Student: Which surface does this nanobody cover on its target, a glutaredoxin family protein from Rheinheimera?

Target: MSRFLFGTWVRNYGAYLLCVLLLAFSAYSYFSRNQDVELMVTGDFSHFGVSAKTPVVIYTSEHCAYCKALKHDLQQLKLDYKDISLQSDPEQFAILKAAELEVVPVVFIADTRLVGYNQQLTRQILAEKGLISLL

Starting binder: DVQLVESGGGVVQPGGSLRLSCVASGYTSDIFLMGWYRQAPGKEREKVAHIYSFGDTDYADSAKGRFTISRDESKNTVYLQMNSLRPEDTAAYYCRAVKYGSPVSYWGQGTLVTVSS

Structure prediction before any mutation:
Amino acid sequence: MSRFLFGTWVRNYGAYLLCVLLLAFSAYSYFSRNQDVELMVTGDFSHFGVSAKTPVVIYTSEHCAYCKALKHDLQQLKLDYKDISLQSDPEQFAILKAAELEVVPVVFIADTRLVGYNQQLTRQILAEKGLISLL
Amino acid sequence: DVQLVESGGGVVQPGGSLRLSCVASGYTSDIFLMGWYRQAPGKEREKVAHIYSFGDTDYADSAKGRFTISRDESKNTVYLQMNSLRPEDTAAYYCRAVKYGSPVSYWGQGTLVTVSS
């Protein structure tokens, strides 16, 4: 009796485990793709200081490893950018605080806002806005 | 993830003091700031104070001079010392944490502060 029920139990949990793994993979794939949607927003961000003359504006803080990596990448790309630092530019940084986006880094590229630093996504958006070439 | 548990709320007379505590647990190594917010009945949630991972602090105008945010890193705990309490300070007080590079805020369940005679 217990071996028969155990065999059915193992078969059912095997199918259950496969379903759980597929759901976890689907959730991971969903988060990876929809993370960009939550982490990437399009709109009018002119009040954060981005414009045609200053198409890349970043909001940063000292002691921020993501901020350092972002600046390094932008410098490697030889891009001009405006860095609004919490420590150096507290009045301008307060605009981000008022929008309840008090997180670093925040990257504005033309009409696009990115939260955090993802090199591939950042470079893709820069290319889409004509600021770099992905050759 | 980060879990936040507030404590220290209660009923106090005008002019009194309370100290709120917020204990952080879980994956706390990448916290950029922690802070206190409050929400009075029928009002929107508002910032009270922030403390950054590098030690700097930031206060709402309503808190300046009366409230002090501080941190004990050995206990993963942030405090809000509230002095000279007024009936207008009556609210649910919430702890918030924000990590570097993430748009996600972590919130506690809140602790109630009532200032009444």

Tutor: It covers the target's loop from E102 to V104, nearby hydrophobic residues such as L39, L86 and V115, and the charged K97. Numbering is sequential along each chain, not an antibody scheme. Every structure and effect here is a computed prediction, with no binding measurements behind it. We compare each variant with the parent, the best design so far.

Student: Does F32Y in the binder's CDR1 bind better or worse?

Tutor: Better, by prediction, so it becomes the parent. Phenylalanine lies against target S61, L86, E102, V103 and V104, while tyrosine keeps only the valines. Binder H50 also trades its hydrogen bond to target E102 for simple contact. Binder D58 is no longer close to that glutamate, which may ease repulsion, but the contacts don't clearly explain the gain.

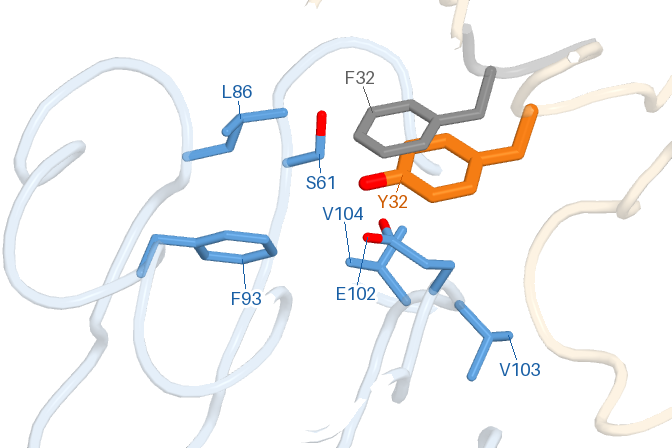
F32Y near target L86, V103 and V104, with the old side chain gray, the new one orange and target residues blue. In every panel, a dashed line is a polar contact in that particular model; the text follows the consensus of the predictions, so the two can differ.

Student: How do you rate Y32D with S102T and P103S in CDR3?

Tutor: As a far worse predicted binder, so the parent stays. In the parent, binder Y32 meets target V103 and V104, S102 grazes target V103, and P103 rests on target V37 and L39. The variant has no reliable placement. Polar replacements for two rings may suit these greasy spots poorly, though no change is isolated.

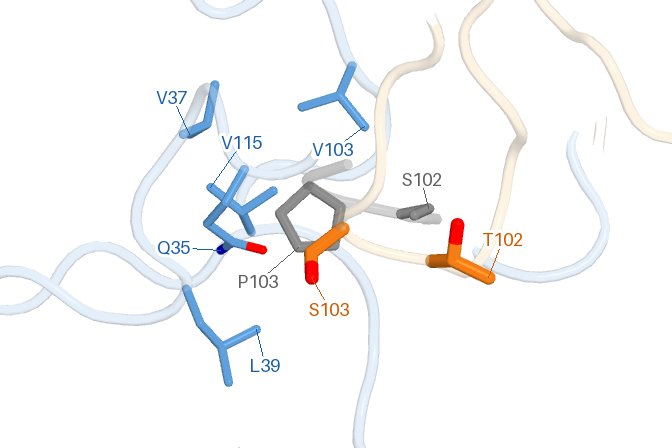
P103S and S102T, overlaid on the parent's pose, near target V37, L39 and V103.

Student: Is binding preserved, improved or reduced after F54L, R96K and S105Q?

Tutor: Greatly reduced in the model, and we keep the parent. Its F54, in CDR2, touches target L86, while its CDR3 residues R96 and S105 hold target D36 by a salt bridge and a hydrogen bond. The substitutions look mild, but they alter shape and reach, and no dependable complex emerges. Any of them could be responsible.

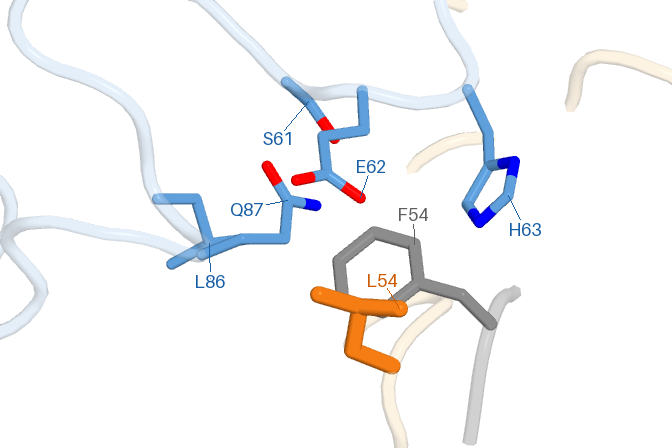
F54L near target S61, L86 and Q87.

Student: Does the variant with S102R and P103A bind more tightly?

Tutor: No, predicted binding is weaker, so neither is kept. Arginine only brushes target V103 and V115, adding little over serine. Alanine retains proline's contact with target V37 but loses L39. Lost hydrophobic contact and loop rigidity are plausible causes, although the arginine may contribute.

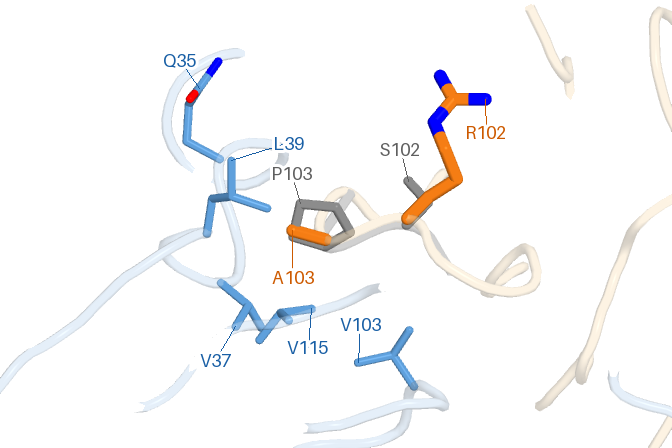
P103A and S102R near target V37, L39, V103 and V115.

Student: How would Y32V with S102K affect engagement?

Tutor: It is expected to weaken sharply, leaving the parent in place. The model cannot settle on a bound arrangement. Valine may be too short to cover target V103 and V104 as tyrosine does, and lysine puts a charge where serine skims target V103. Their effects can't be separated.

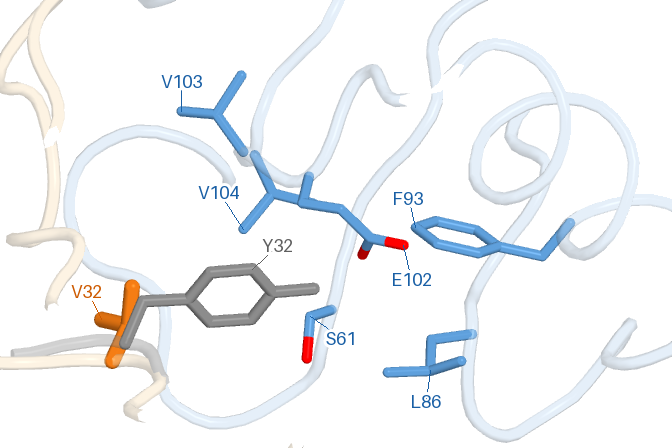
Y32V, overlaid on the parent's pose, near target L86, V103 and V104.

Student: Is S105Y going to bind worse?

Tutor: No, it is predicted to bind better and is carried forward. Serine's hydrogen bond to target D36 gives way to a ring that lies against target V37 and E102, with a hydrogen bond to the E102 backbone. Binder Y32 and V98 also gain contact with E102. Tyrosine offers both a broad face and a hydroxyl, which apparently outweighs binder Y100 losing its hold on target Y66 and the H63 backbone.

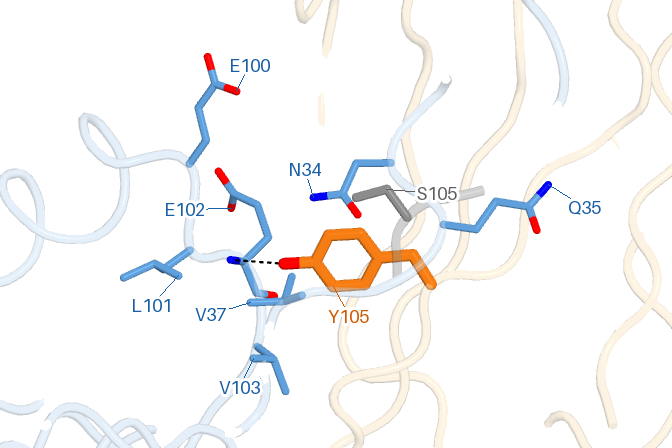
S105Y near target V37, E100 and E102.

Student: Would Y32F, K99I and Y100E together be a better or worse choice?

Tutor: Better, as modelled, and all three enter the parent. The restored phenylalanine adds target S61 and L86 to tyrosine's contacts. Binder K99 only grazes target V103, and isoleucine has no lasting contact. Glutamate at binder position 100 keeps target C64 and V104 but releases H63. In CDR2, H50 and Y52 gain hydrogen bonds to target E102, and Y52 shifts from target L86 to F93. No single change can take the credit.

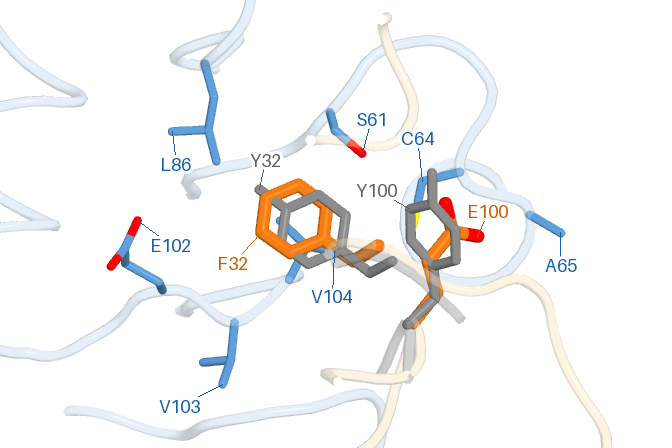
Y32F and Y100E near target S61, C64, L86 and V104.

Student: Is V104R in the binder's CDR3 better, worse or equivalent?

Tutor: Equivalent in the prediction, so it isn't adopted. Valine hardly reaches target D36, whereas arginine lies against it and forms a salt bridge. The cost of stripping water from both charges may cancel the attraction.

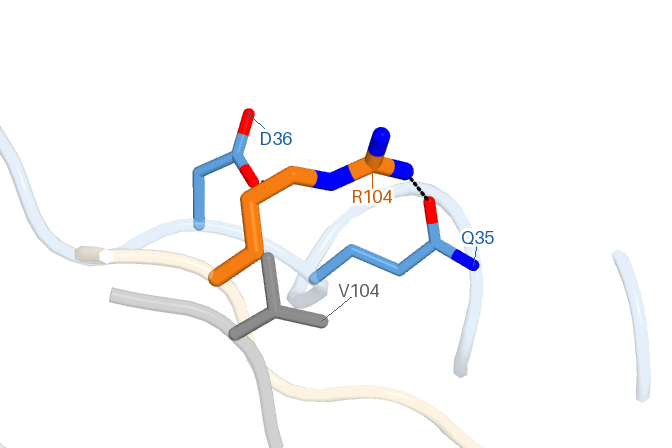
V104R beside target Q35 and D36.

Student: Is binding preserved following F32I, E100W and P103Y?

Tutor: No, the model has it heavily reduced, and the parent stands. Isoleucine removes the ring spanning target L86 and V103. Tryptophan adds bulk by target C64 and V104. Tyrosine replaces a proline that fits against target L39 and V115 and makes a backbone hydrogen bond with V37. Crowding is possible, but without a trustworthy pose the cause is uncertain.

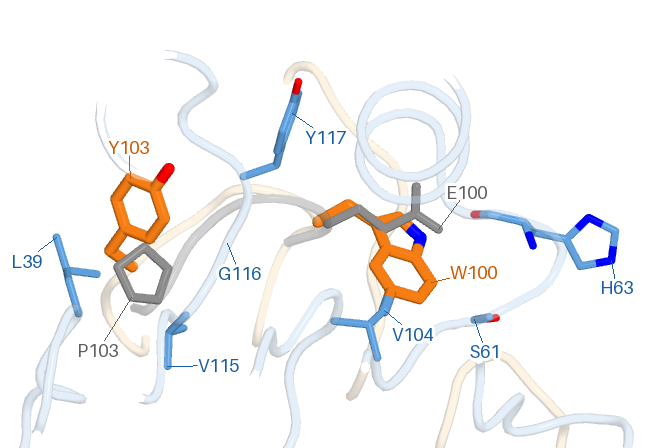
P103Y and E100W near target L39, H63, V104 and V115.

Student: Do S29N, F32L and Y52D give tighter binding?

Tutor: No, computed binding is much weaker, and all are dropped. In the parent, S29 in CDR1 touches target Y66, F32 covers the hydrophobic patch, and Y52 contacts target F93, K97 and E102, hydrogen bonding to the last. The variant finds no convincing fit. It loses two aromatic rings and puts an acid near E102, any of which could hurt.

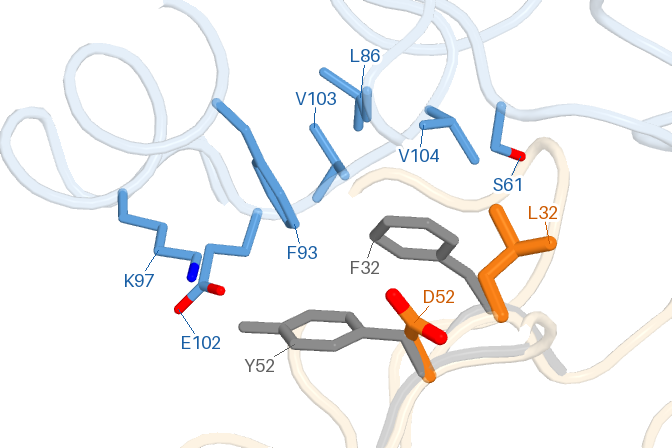
F32L and Y52D, overlaid on the parent's pose, near target L86, F93 and E102.

Student: How would V98S with V104R change engagement?

Tutor: Predicted engagement is essentially unchanged, so the parent remains. Binder position 98, in CDR3, swaps contact with target V103 for a hydrogen bond to the backbone of target E102, and arginine again pairs with target D36. Since V104R alone is neutral, the serine looks like an even trade here.

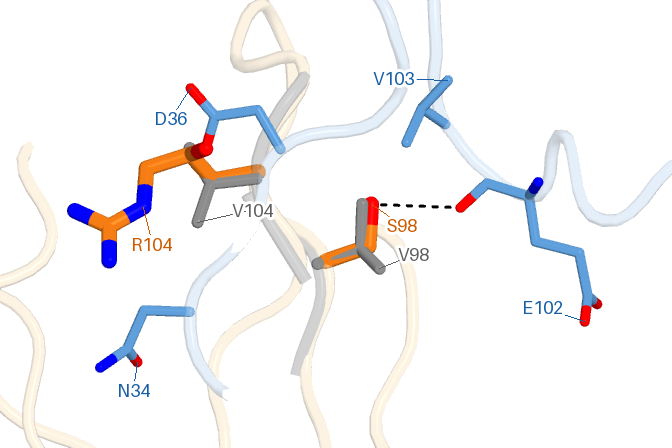
V98S and V104R near target D36, E102 and V103.

Student: Will S29D bind worse?

Tutor: No, about equally by prediction, and it isn't kept. Aspartate maintains serine's contact with target Y66 and adds a hydrogen bond to it, while binder P103 gains contact with target V37. The new bond may merely replace bonds to water.

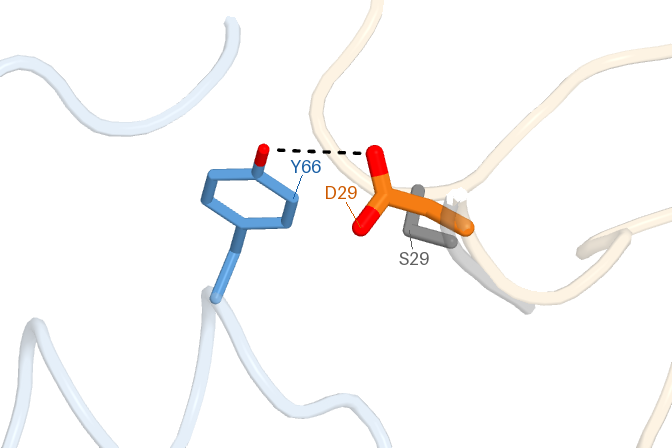
S29D beside target Y66.

Student: Does L33V with V98S bind better or worse?

Tutor: Better; modelled binding improves, and this is the new parent. Leucine in CDR1 presses on target E102, while the shorter valine scarcely meets it. Serine again trades target V103 for the E102 backbone. Binder R96 gains a salt bridge to E102, Y105 gains contact with it, and D58 is no longer near its like charge. Binder F32 also reaches target F93. Smaller side chains may let the glutamate settle among better partners. V98S seemed neutral earlier, which points to L33V or the combination, but L33V never appears alone.

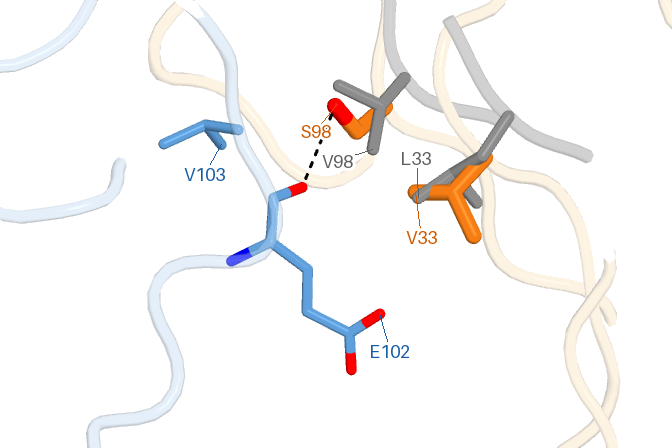
V98S and L33V beside target E102 and V103.

Student: What is the verdict on S98I?

Tutor: A worse binder, as predicted, so serine stays. Isoleucine touches target E102 and V103 but cannot make serine's side-chain hydrogen bond. Despite small gains at target D36 and V37, binder K47 loses its salt bridge to E102, and binder G101 and Y105 lose backbone bonds to target Y117 and Q35. Valine was tolerated in an earlier parent, so the extra bulk may be what disturbs the fit.

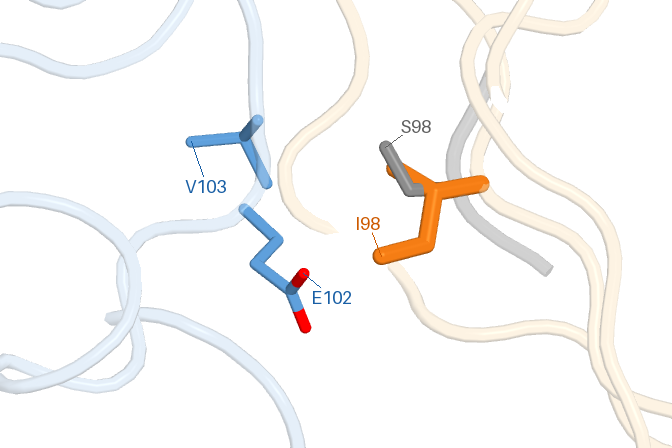
S98I beside target E102 and V103.

Student: Is binding preserved, improved or reduced with S29Y?

Tutor: Reduced, according to the model, and the parent is retained. Tyrosine keeps the contact with target Y66 and adds a hydrogen bond, as aspartate does. Elsewhere, binder V104 gains contact with target D36, but the backbone bonds to target Y117 and Q35 disappear, and binder W107 leaves target R33. The large ring may shift the whole nanobody.

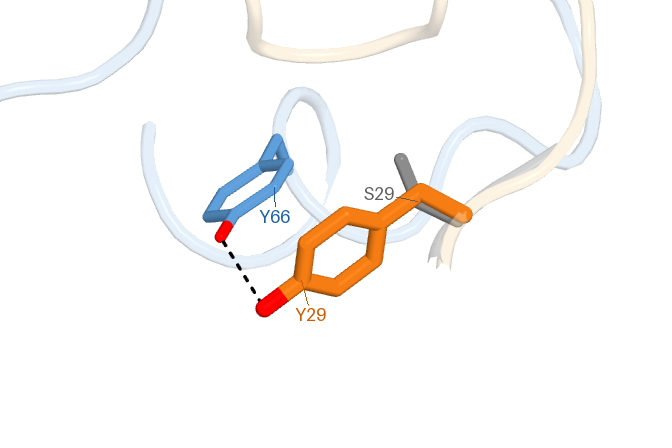
S29Y beside target Y66.

Student: Which design comes out best overall?

Tutor: The one carrying L33V, V98S, K99I, Y100E and S105Y, with position 32 back at phenylalanine. It is predicted to bind far better than the start, and its modelled interface is confident.

Final binder: DVQLVESGGGVVQPGGSLRLSCVASGYTSDIFVMGWYRQAPGKEREKVAHIYSFGDTDYADSAKGRFTISRDESKNTVYLQMNSLRPEDTAAYYCRASIEGSPVYYWGQGTLVTVSS

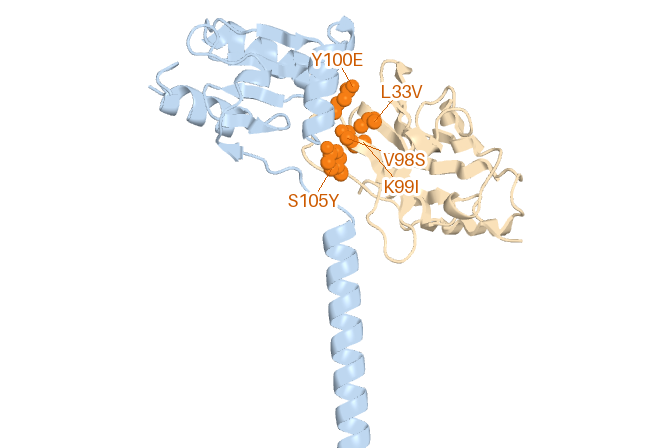
The final complex, with the target pale blue, the binder pale orange and side chains that differ from the start as orange spheres.

Student: What does this target want from a binder?

Tutor: The predictions favor surrounding target E102 with complementary partners: binder K47 and R96 for charge, H50 and Y52 for hydrogen bonds, and S98 and Y105 for its backbone. Compact residues at binder positions 33 and 98 seem to leave room for this, while binder D58 pairs with target K97.

They also favor aromatic rings at binder positions 32, 52 and 54 over the patch containing target L86, F93 and V103, and tyrosine at 105 against target V37. Binder G101 and P103 supply backbone bonds to target V104, Y117 and V37, with the proline resting on L39 and V115.

Avoid bulky residues at binder positions 29 and 98. Be wary of replacing P103 or the ring at 32, since every such variant fares worse, though always alongside other changes. An added salt bridge to target D36 or hydrogen bond to target Y66 brings no predicted gain by itself.